# Designing a nanobody against a molybdopterin synthase sulfur carrier subunit

An arginine on a short helix marked this site on the bacterial molybdopterin synthase sulfur carrier subunit, alongside strands bearing phenylalanines and a proline-rich loop. The binder was a nanobody of 118 residues. All structures and binding outcomes here came from computational prediction, and none was measured.

Target sequence: MNRTKILFFATLRHQAGVRSTEMDLPEGTTVHQLKQLLIERFPGLDWQVMDHCLASVNQEYCDDETPIPTGAEVAFFPPVSGGSPTIL

Starting nanobody: QVQLQESGGGLVQAGGSLRLSCAGSGRTSDIDAVAWFRQAPGKEREFVSSIGFEEGLRVYRDSVKGRFTIARDNAANAVYLQMNSLKPEDTAVYYCAAALEDEDFYYWGQGTQVTVSS

Predicted starting complex, target first:
């Protein structure tokens, strides 16, 4: 089990109800699997949002298949809509 | 509403440096994070770097880590991207985007062109 720090940014903080949390994760847990665990733990988080949110592991932008190393810090940012700028 | 204006782009030789600025106006006190994205012709927009305002967390795409530095100047209400050791592969339009705590979408700037010649 690896103690992992999880940070939520922007509207994800309001949805989760916390700015950060800690979880003990099985070794080899991926970012995708962490997203699934988070929506179970934090009912305000919505899978449609979490599935498309941006993630970093130890300050490096990553994809959902990235394994979470021992003692990692994982951060989540809101999704980017469609690859086009959202208007002003 | 938040309005963002990028500046600092231009033409530079490989190995050179540029500093991009993202200046915000409007409802900027609610911004929680700013990110830089870039888009080369015919390619999808890709993440470059971000900074979280409260914790100062900085995130980089692997291909720019060690060459690019993101920083915030709170007094100037601006975010900067210092780009060193530029490569032709860094050629793109660079956009800044702001995420607020109370809205689940980003506000985008209009973009600034960066062209790195060999």
């Amino acid at each position: 089990m690896n103690r992992t720090k999880i940070l939520f940014f922007a509207t994800l903080r309001h949805q989760a109800g916390v700015r950060s949390t800690e979880m003990d994760l099985p070794e080899g847990t991926t970012v995708h699997q962490l997203k699934q665990l988070l929506i179970e733990r934090f009912p305000g988080l919505d899978w449609q949002v979490m599935d498309h949110c941006l993630a970093s592991v130890n300050q490096e932008y990553c994809d959902d298949e990235t394994p979470i190393p021992t003692g990692a810090e994982v951060a989540f940012f809101p999704p980017v809509s469609g690859g086009s700028p959202t208007i002003l | 509403q938040v309005q963002l204006q990028e500046s600092g782009g231009g033409l530079v030789q490989a190995g050179g440096s540029l500093r991009l600025s993202c200046a915000g106006s409007g409802r900027t006190s609610d911004i929680d994070a700013v990110a830089w994205f870039r888009q080369a012709p015919g390619k999808e927009r890709e993440f470059v770097s971000s900074i979280g305002f409260e914790e100062g967390l900085r995130v980089y795409r692997d291909s720019v880590k060690g060459r690019f530095t993101i920083a915030r100047d709170n007094a100037a209400n601006a975010v900067y991207l210092q780009m060193n050791s530029l490569k032709p592969e860094d050629t793109a339009v660079y956009y800044c985007a702001a995420a607020l705590e109370d809205e689940d979408f980003y506000y985008w700037g209009q973009g600034t062109q960066v062209t790195v010649s060999s």

Residues were numbered sequentially along each chain, without an antibody numbering scheme. Each round altered the parent sequence, meaning the best design so far, and was compared with it.

## Round 1: D32T

The binder's D32, in CDR1, formed a salt bridge with target R13, packed against A10 and hydrogen-bonded to its backbone. D32T was predicted to weaken binding severely and was discarded. The complex could no longer be modelled reliably. Threonine is uncharged and branched near the backbone, so it probably could not stand in for the carboxylate.

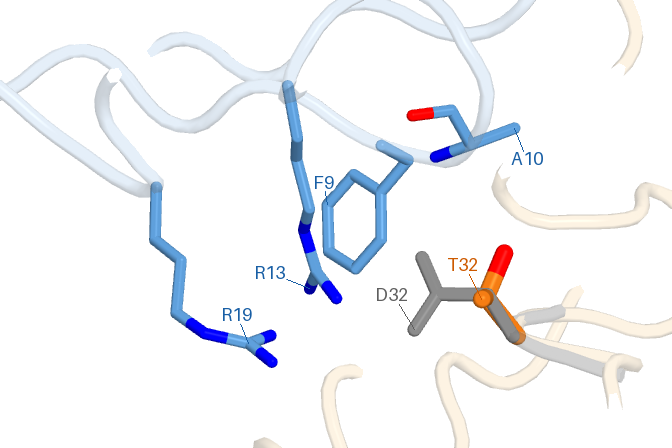
D32T beside target F9, A10, R13 and R19, with the old side chain gray, the new one orange and target residues blue. Throughout, dashed lines are the polar contacts of just the one model drawn; the description keeps to bonds found in a majority of the models.

## Round 2: Y106W

In CDR3, Y106 lay against target P78, P79 and V80 and hydrogen-bonded to the P78 backbone. Y106W was predicted to improve binding and entered the parent sequence. Tryptophan kept the hydrogen bond and packed on target F77 and V80, while the binder's E101 gained a backbone hydrogen bond with target T11. The indole likely suited this edge by combining a broad nonpolar face with a hydrogen-bond donor.

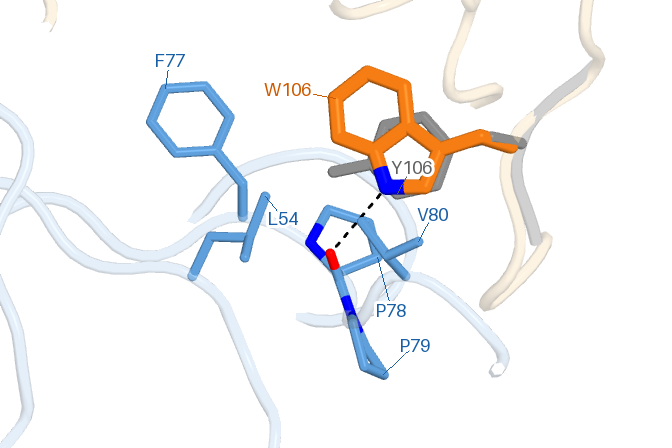
Y106W with target L54, F77, P78, P79 and V80.

## Round 3: D104S

D104S shortened a CDR3 residue that rested on target T11. Predicted binding stayed about the same, and the parent sequence stood. Serine made the same contact, suggesting that it needed no negative charge.

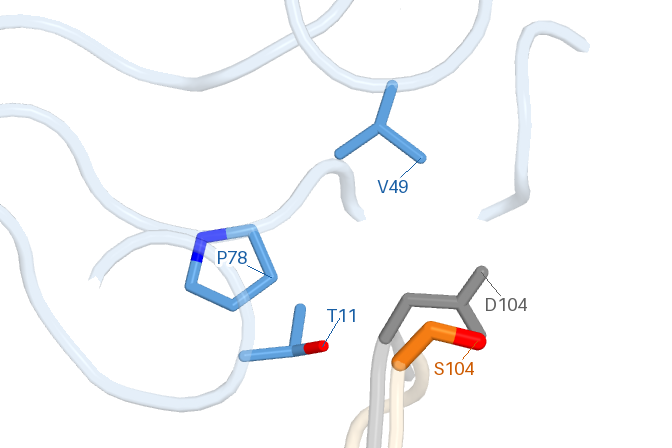
D104S with target T11, V49 and P78.

## Round 4: D32N, D102S and F105N

D32N neutralized the partner of target R13. In CDR3, D102S changed a residue that only grazed target T11, and F105N one with no consistent contact. The set was predicted to impair binding and was dropped. N32 still packed and hydrogen-bonded at target A10, but the salt bridge disappeared, as did the backbone bond from binder E101 to target T11. The missing charge was a plausible cause, though it was not tested alone.

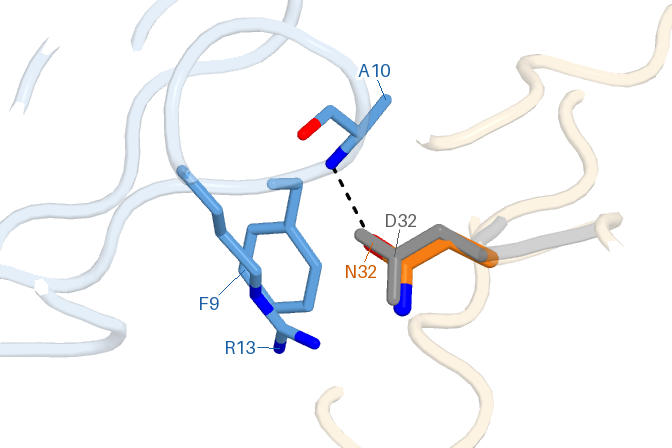
D32N with target F9, A10 and R13.

## Round 5: G52N

G52, in CDR2, scarcely reached target F9. The prediction for G52N was weaker binding, so glycine stayed. Asparagine packed on target F9 and F77, but the binder's A33 lost its contact with F77. An amide may have been too bulky and polar for this space, crowding out its neighbour.

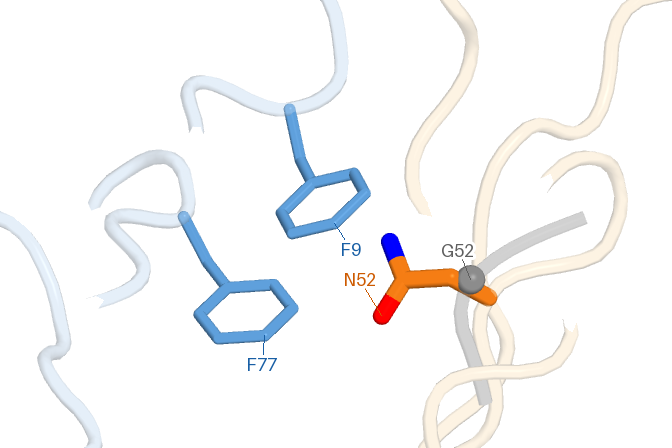
G52N with target F9 and F77.

## Round 6: E54K

E54K reversed the charge of a CDR2 residue that packed against target R19 and formed a salt bridge with it. Binding was predicted to be essentially unchanged, and the substitution was not kept. Lysine still lay against R19, despite bringing a positive charge near target R13. This salt bridge apparently contributed little.

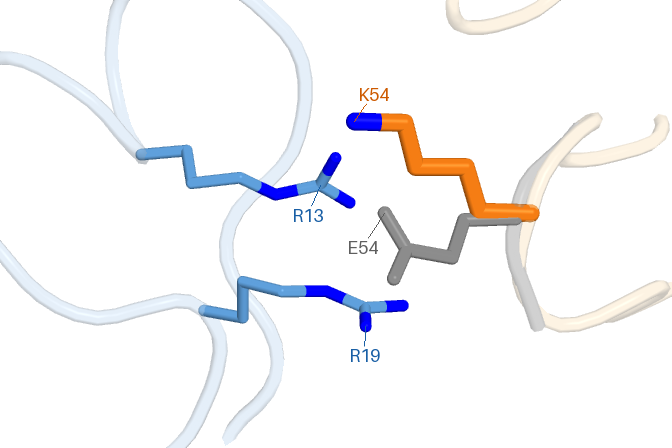
E54K with target R13 and R19.

## Round 7: D32Q

D32Q put a longer, neutral side chain in place of the aspartate that engaged target A10 and R13. It was predicted to impair binding greatly and was set aside. Glutamine kept the hydrogen bond to the A10 backbone but lost both the packing and the salt bridge. Since the design containing asparagine had suffered less, aspartate's shape probably mattered as well as its charge.

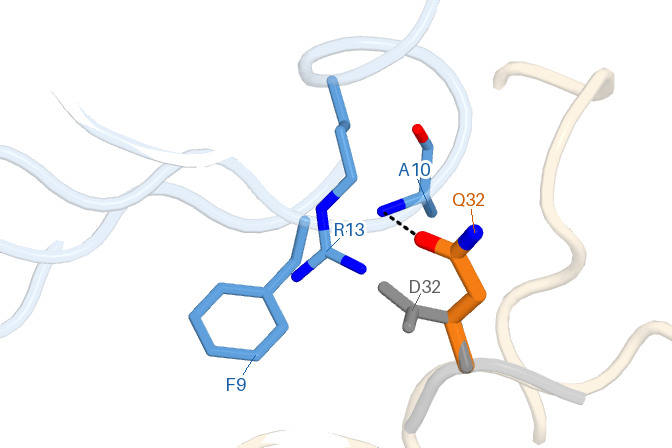
D32Q with target F9, A10 and R13.

## Round 8: A33S, G52L and L57G

These substitutions changed A33, which packed on target F77, G52, which skimmed F9, and L57, which covered target F9 and Q59. Together they were predicted to weaken binding drastically, and none was retained. No dependable binding arrangement emerged. Removing leucine at 57 may have uncovered the hydrophobic patch while adding it at 52 crowded it, but the effects could not be separated.

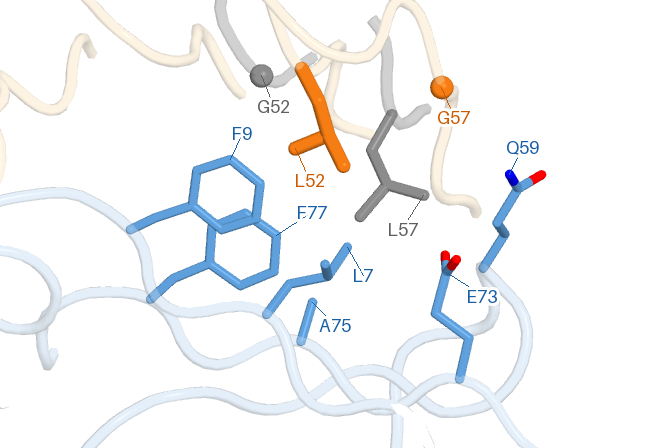
L57G and G52L with target L7, F9, Q59, E73, A75 and F77.

## Round 9: D32F, A99T and D104L

Here D32 had been paired with target R13, A99 in CDR3 had touched P78, and D104 had touched T11. Replacing them was predicted to impair binding severely, leaving the parent sequence in place. The nanobody's position became uncertain. Given the earlier substitutions at 32, phenylalanine there could have sufficed, so little could be learned about the others.

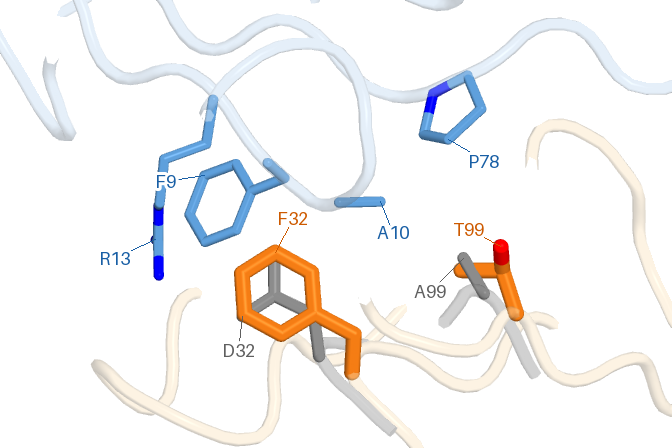
D32F and A99T with target F9, A10, R13 and P78.

## Round 10: D32F, E101L and W106Y

D32F again replaced the partner of target R13. E101L changed a residue whose backbone bonded to target T11, and W106Y removed the indole from target F77 and V80. Much weaker binding was predicted, and the set was rejected. With no reliable complex to inspect, the likely explanation was loss of the aspartate, compounded by undoing round 2.

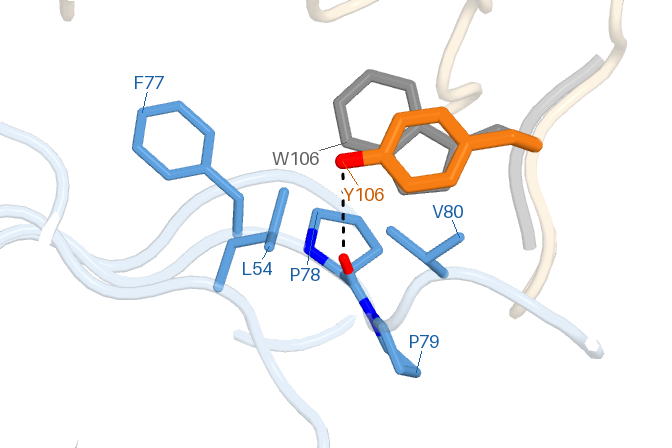
W106Y with target L54, F77, P78, P79 and V80.

## Round 11: A33V, E101D and D104S

A33 packed on target F77, while E101 met target T11 through its backbone and D104 rested against it. This combination was predicted to strengthen binding and became the parent sequence. V33 reached both target F9 and F77, S104 stayed on T11, and D101 only brushed A10, T11 and H14. Because D104S had been neutral alone, fuller packing by valine was an attractive explanation, although E101D may have contributed.

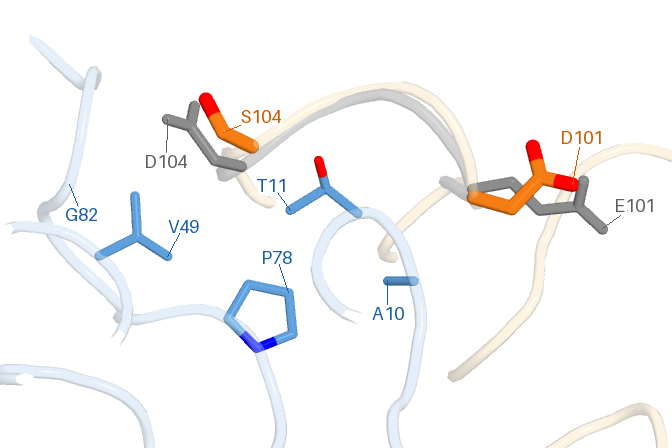
D104S and E101D with target A10, T11, V49, P78 and G82.

## Round 12: V33G, S104Y and W106L

V33 covered target F9 and F77, S104 touched T11, and W106 now hydrogen-bonded to the backbone of P78 and P79 while packing on P78 and V80. The substitutions were predicted to weaken binding sharply and were abandoned. The binder could not be placed with confidence. Glycine removed a packing side chain, leucine lacked the indole's donor, and tyrosine added bulk, any of which might have hurt.

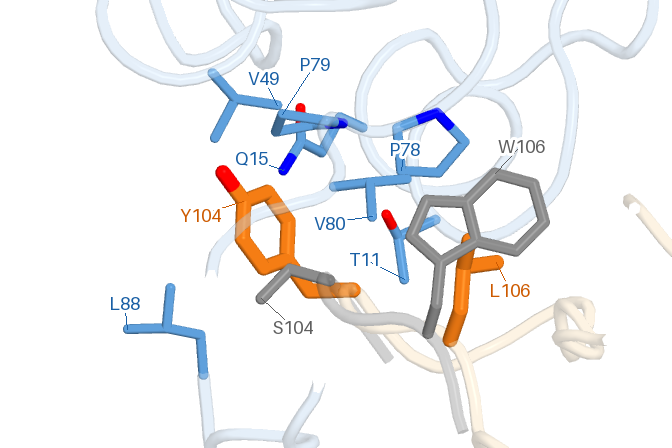
S104Y and W106L with target T11, Q15, V49, P78, P79, V80 and L88.

## Round 13: A99V

By now A99 made only glancing contact with target A10 and P78. A99V was predicted to improve binding and was carried forward. Valine packed on A10, and the binder's E103 gained a backbone hydrogen bond with target T11, although binder D32, E54 and W106 each lost some packing. The added methyl groups probably filled a small gap and settled CDR3 against the target.

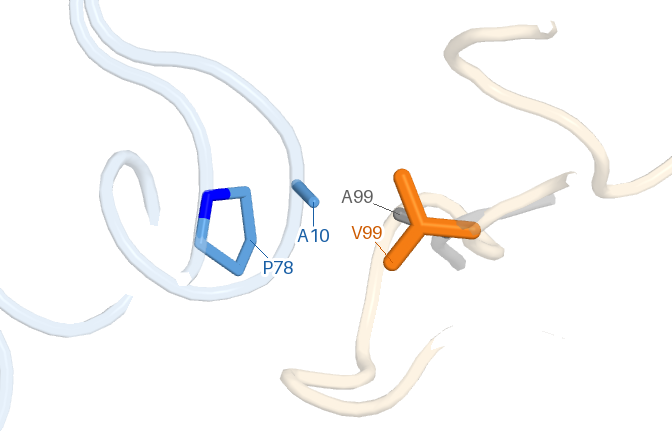
A99V with target A10 and P78.

## Round 14: D32I, V59Y and S104W

Besides replacing D32 at target R13 and S104 at T11, this round enlarged the binder's V59, a CDR2 residue nestled among target S56, Q59, E60, Y61 and F77. It was predicted to impair binding heavily, and the parent sequence remained. No trustworthy complex resulted. Losing D32 was again a likely cause, and the aromatic rings may have added crowding.

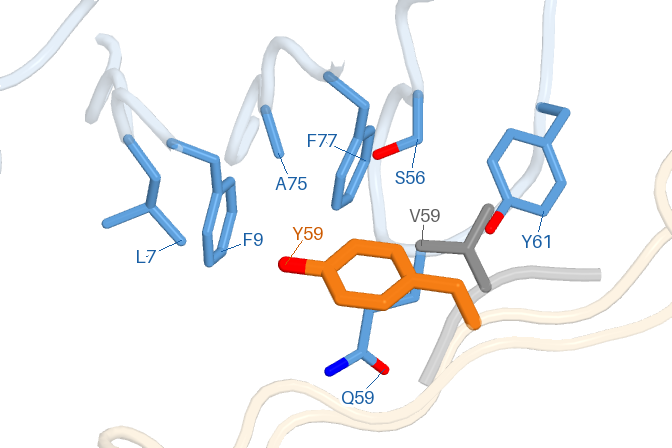
V59Y with target L7, F9, S56, Q59, Y61, A75 and F77.

## Round 15: G52S, L57F and R58L

All three substitutions fell in CDR2, where G52 grazed target F9, L57 packed on F9 and Q59, and R58 hardly touched Q59. They were predicted to strengthen binding and joined the parent sequence. F57 spread across target L7, F9, Q59, E73, A75 and F77. S52 packed on F9, and the L58 backbone hydrogen-bonded to Q59. Broader coverage by phenylalanine was a likely contributor, and serine may have fitted where asparagine had not, but none was tested singly.

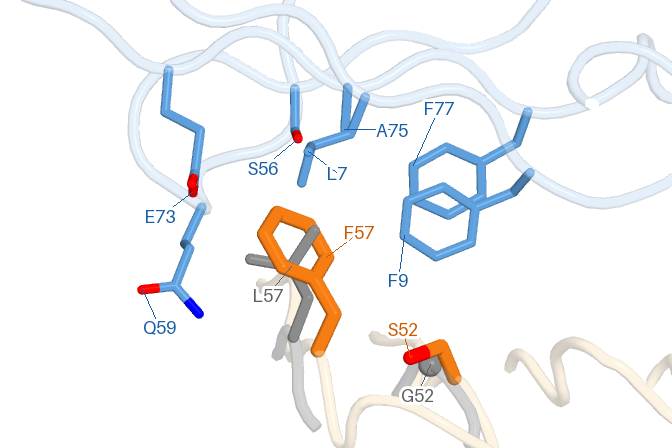
L57F and G52S with target L7, F9, S56, Q59, E73, A75 and F77.

## Round 16: V33D, S50N and W106Y

V33 sat on target F9 and F77, S50 in CDR2 just reached F77, and W106 held the P78 to V80 loop. Predicted binding weakened greatly with these substitutions, which were not adopted. D33 made only faint contacts, N50 packed on F77, and Y106 lay on the loop without hydrogen-bonding to it. The binder's D101 also lost a salt bridge with target R13. A charge beside the phenylalanines and the loss of the indole probably both carried a cost.

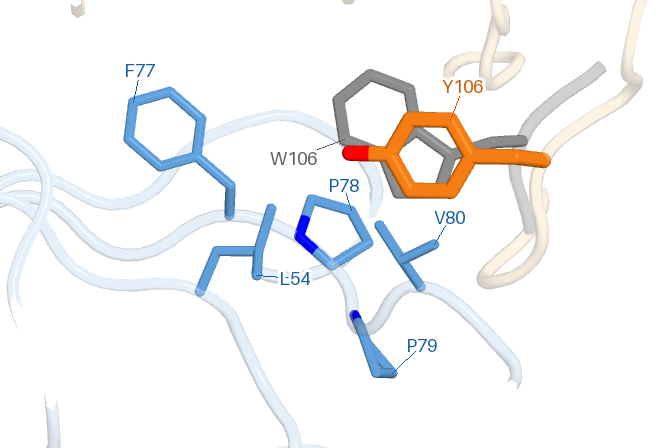
W106Y with target L54, F77, P78, P79 and V80.

## Round 17: L100R, E103Y and W106E

In CDR3, L100 brushed target A10, E103 bonded to T11 through its backbone, and W106 gripped P78, P79 and V80. The trio was predicted to impair binding markedly and was discarded. R100 remained peripheral and Y103 kept the backbone bond, but E106 merely grazed target S81, and binder S104 left T11. Losing the tryptophan's packing and hydrogen bonds was the most likely cause.

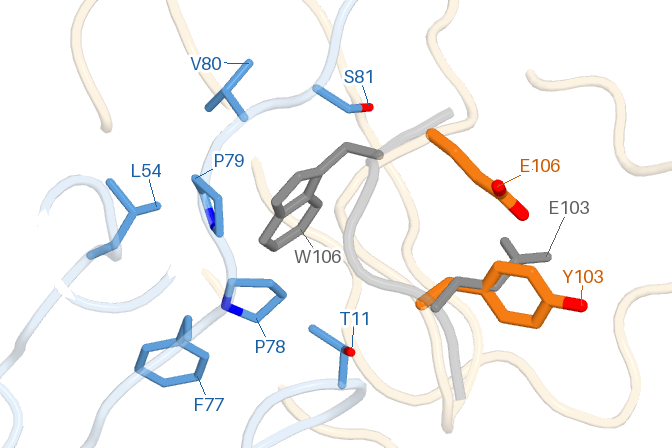
W106E and E103Y with target T11, L54, F77, P78, P79, V80 and S81.

## What this target wants from a binder

The best design came from round 15 and carried A33V, G52S, L57F, R58L, A99V, E101D, D104S and Y106W. It was predicted to bind far more strongly than the starting nanobody, with a confidently modelled interface.

Final nanobody: QVQLQESGGGLVQAGGSLRLSCAGSGRTSDIDVVAWFRQAPGKEREFVSSISFEEGFLVYRDSVKGRFTIARDNAANAVYLQMNSLKPEDTAVYYCAAVLDDESFWYWGQGTQVTVSS

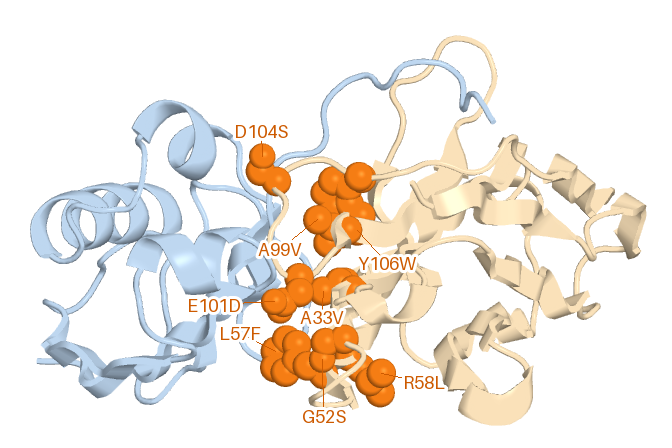
The final complex, with the target pale blue, the binder pale orange and side chains that differ from the start as orange spheres.

The predictions favored aspartate at binder position 32, facing target A10 and R13, and every design that replaced it fared worse. Binder E55 and D101 also paired with R13 in the final model, whereas the charge at 54 seemed dispensable. At 106 they favored tryptophan, offering a donor and a nonpolar face to the target's P78 to V80 loop, and at 99 valine against target A10.

Over target F9 and F77, the favored designs placed valine at binder 33, phenylalanine at 57 and a small residue at 52, though the gains there came in combinations. Binder V59 packed nearby, framework Y60 paired with the backbone of target Q59 and Y61, and framework F37, F47 and W108 covered target L54, Y61 and V80.

The predictions argued against neutralizing binder position 32, putting asparagine at 52 or giving up the indole at 106. More tentatively, they disfavored polar residues or glycine at 33, glycine at 57, and bulky side chains at 52, 59 and 104.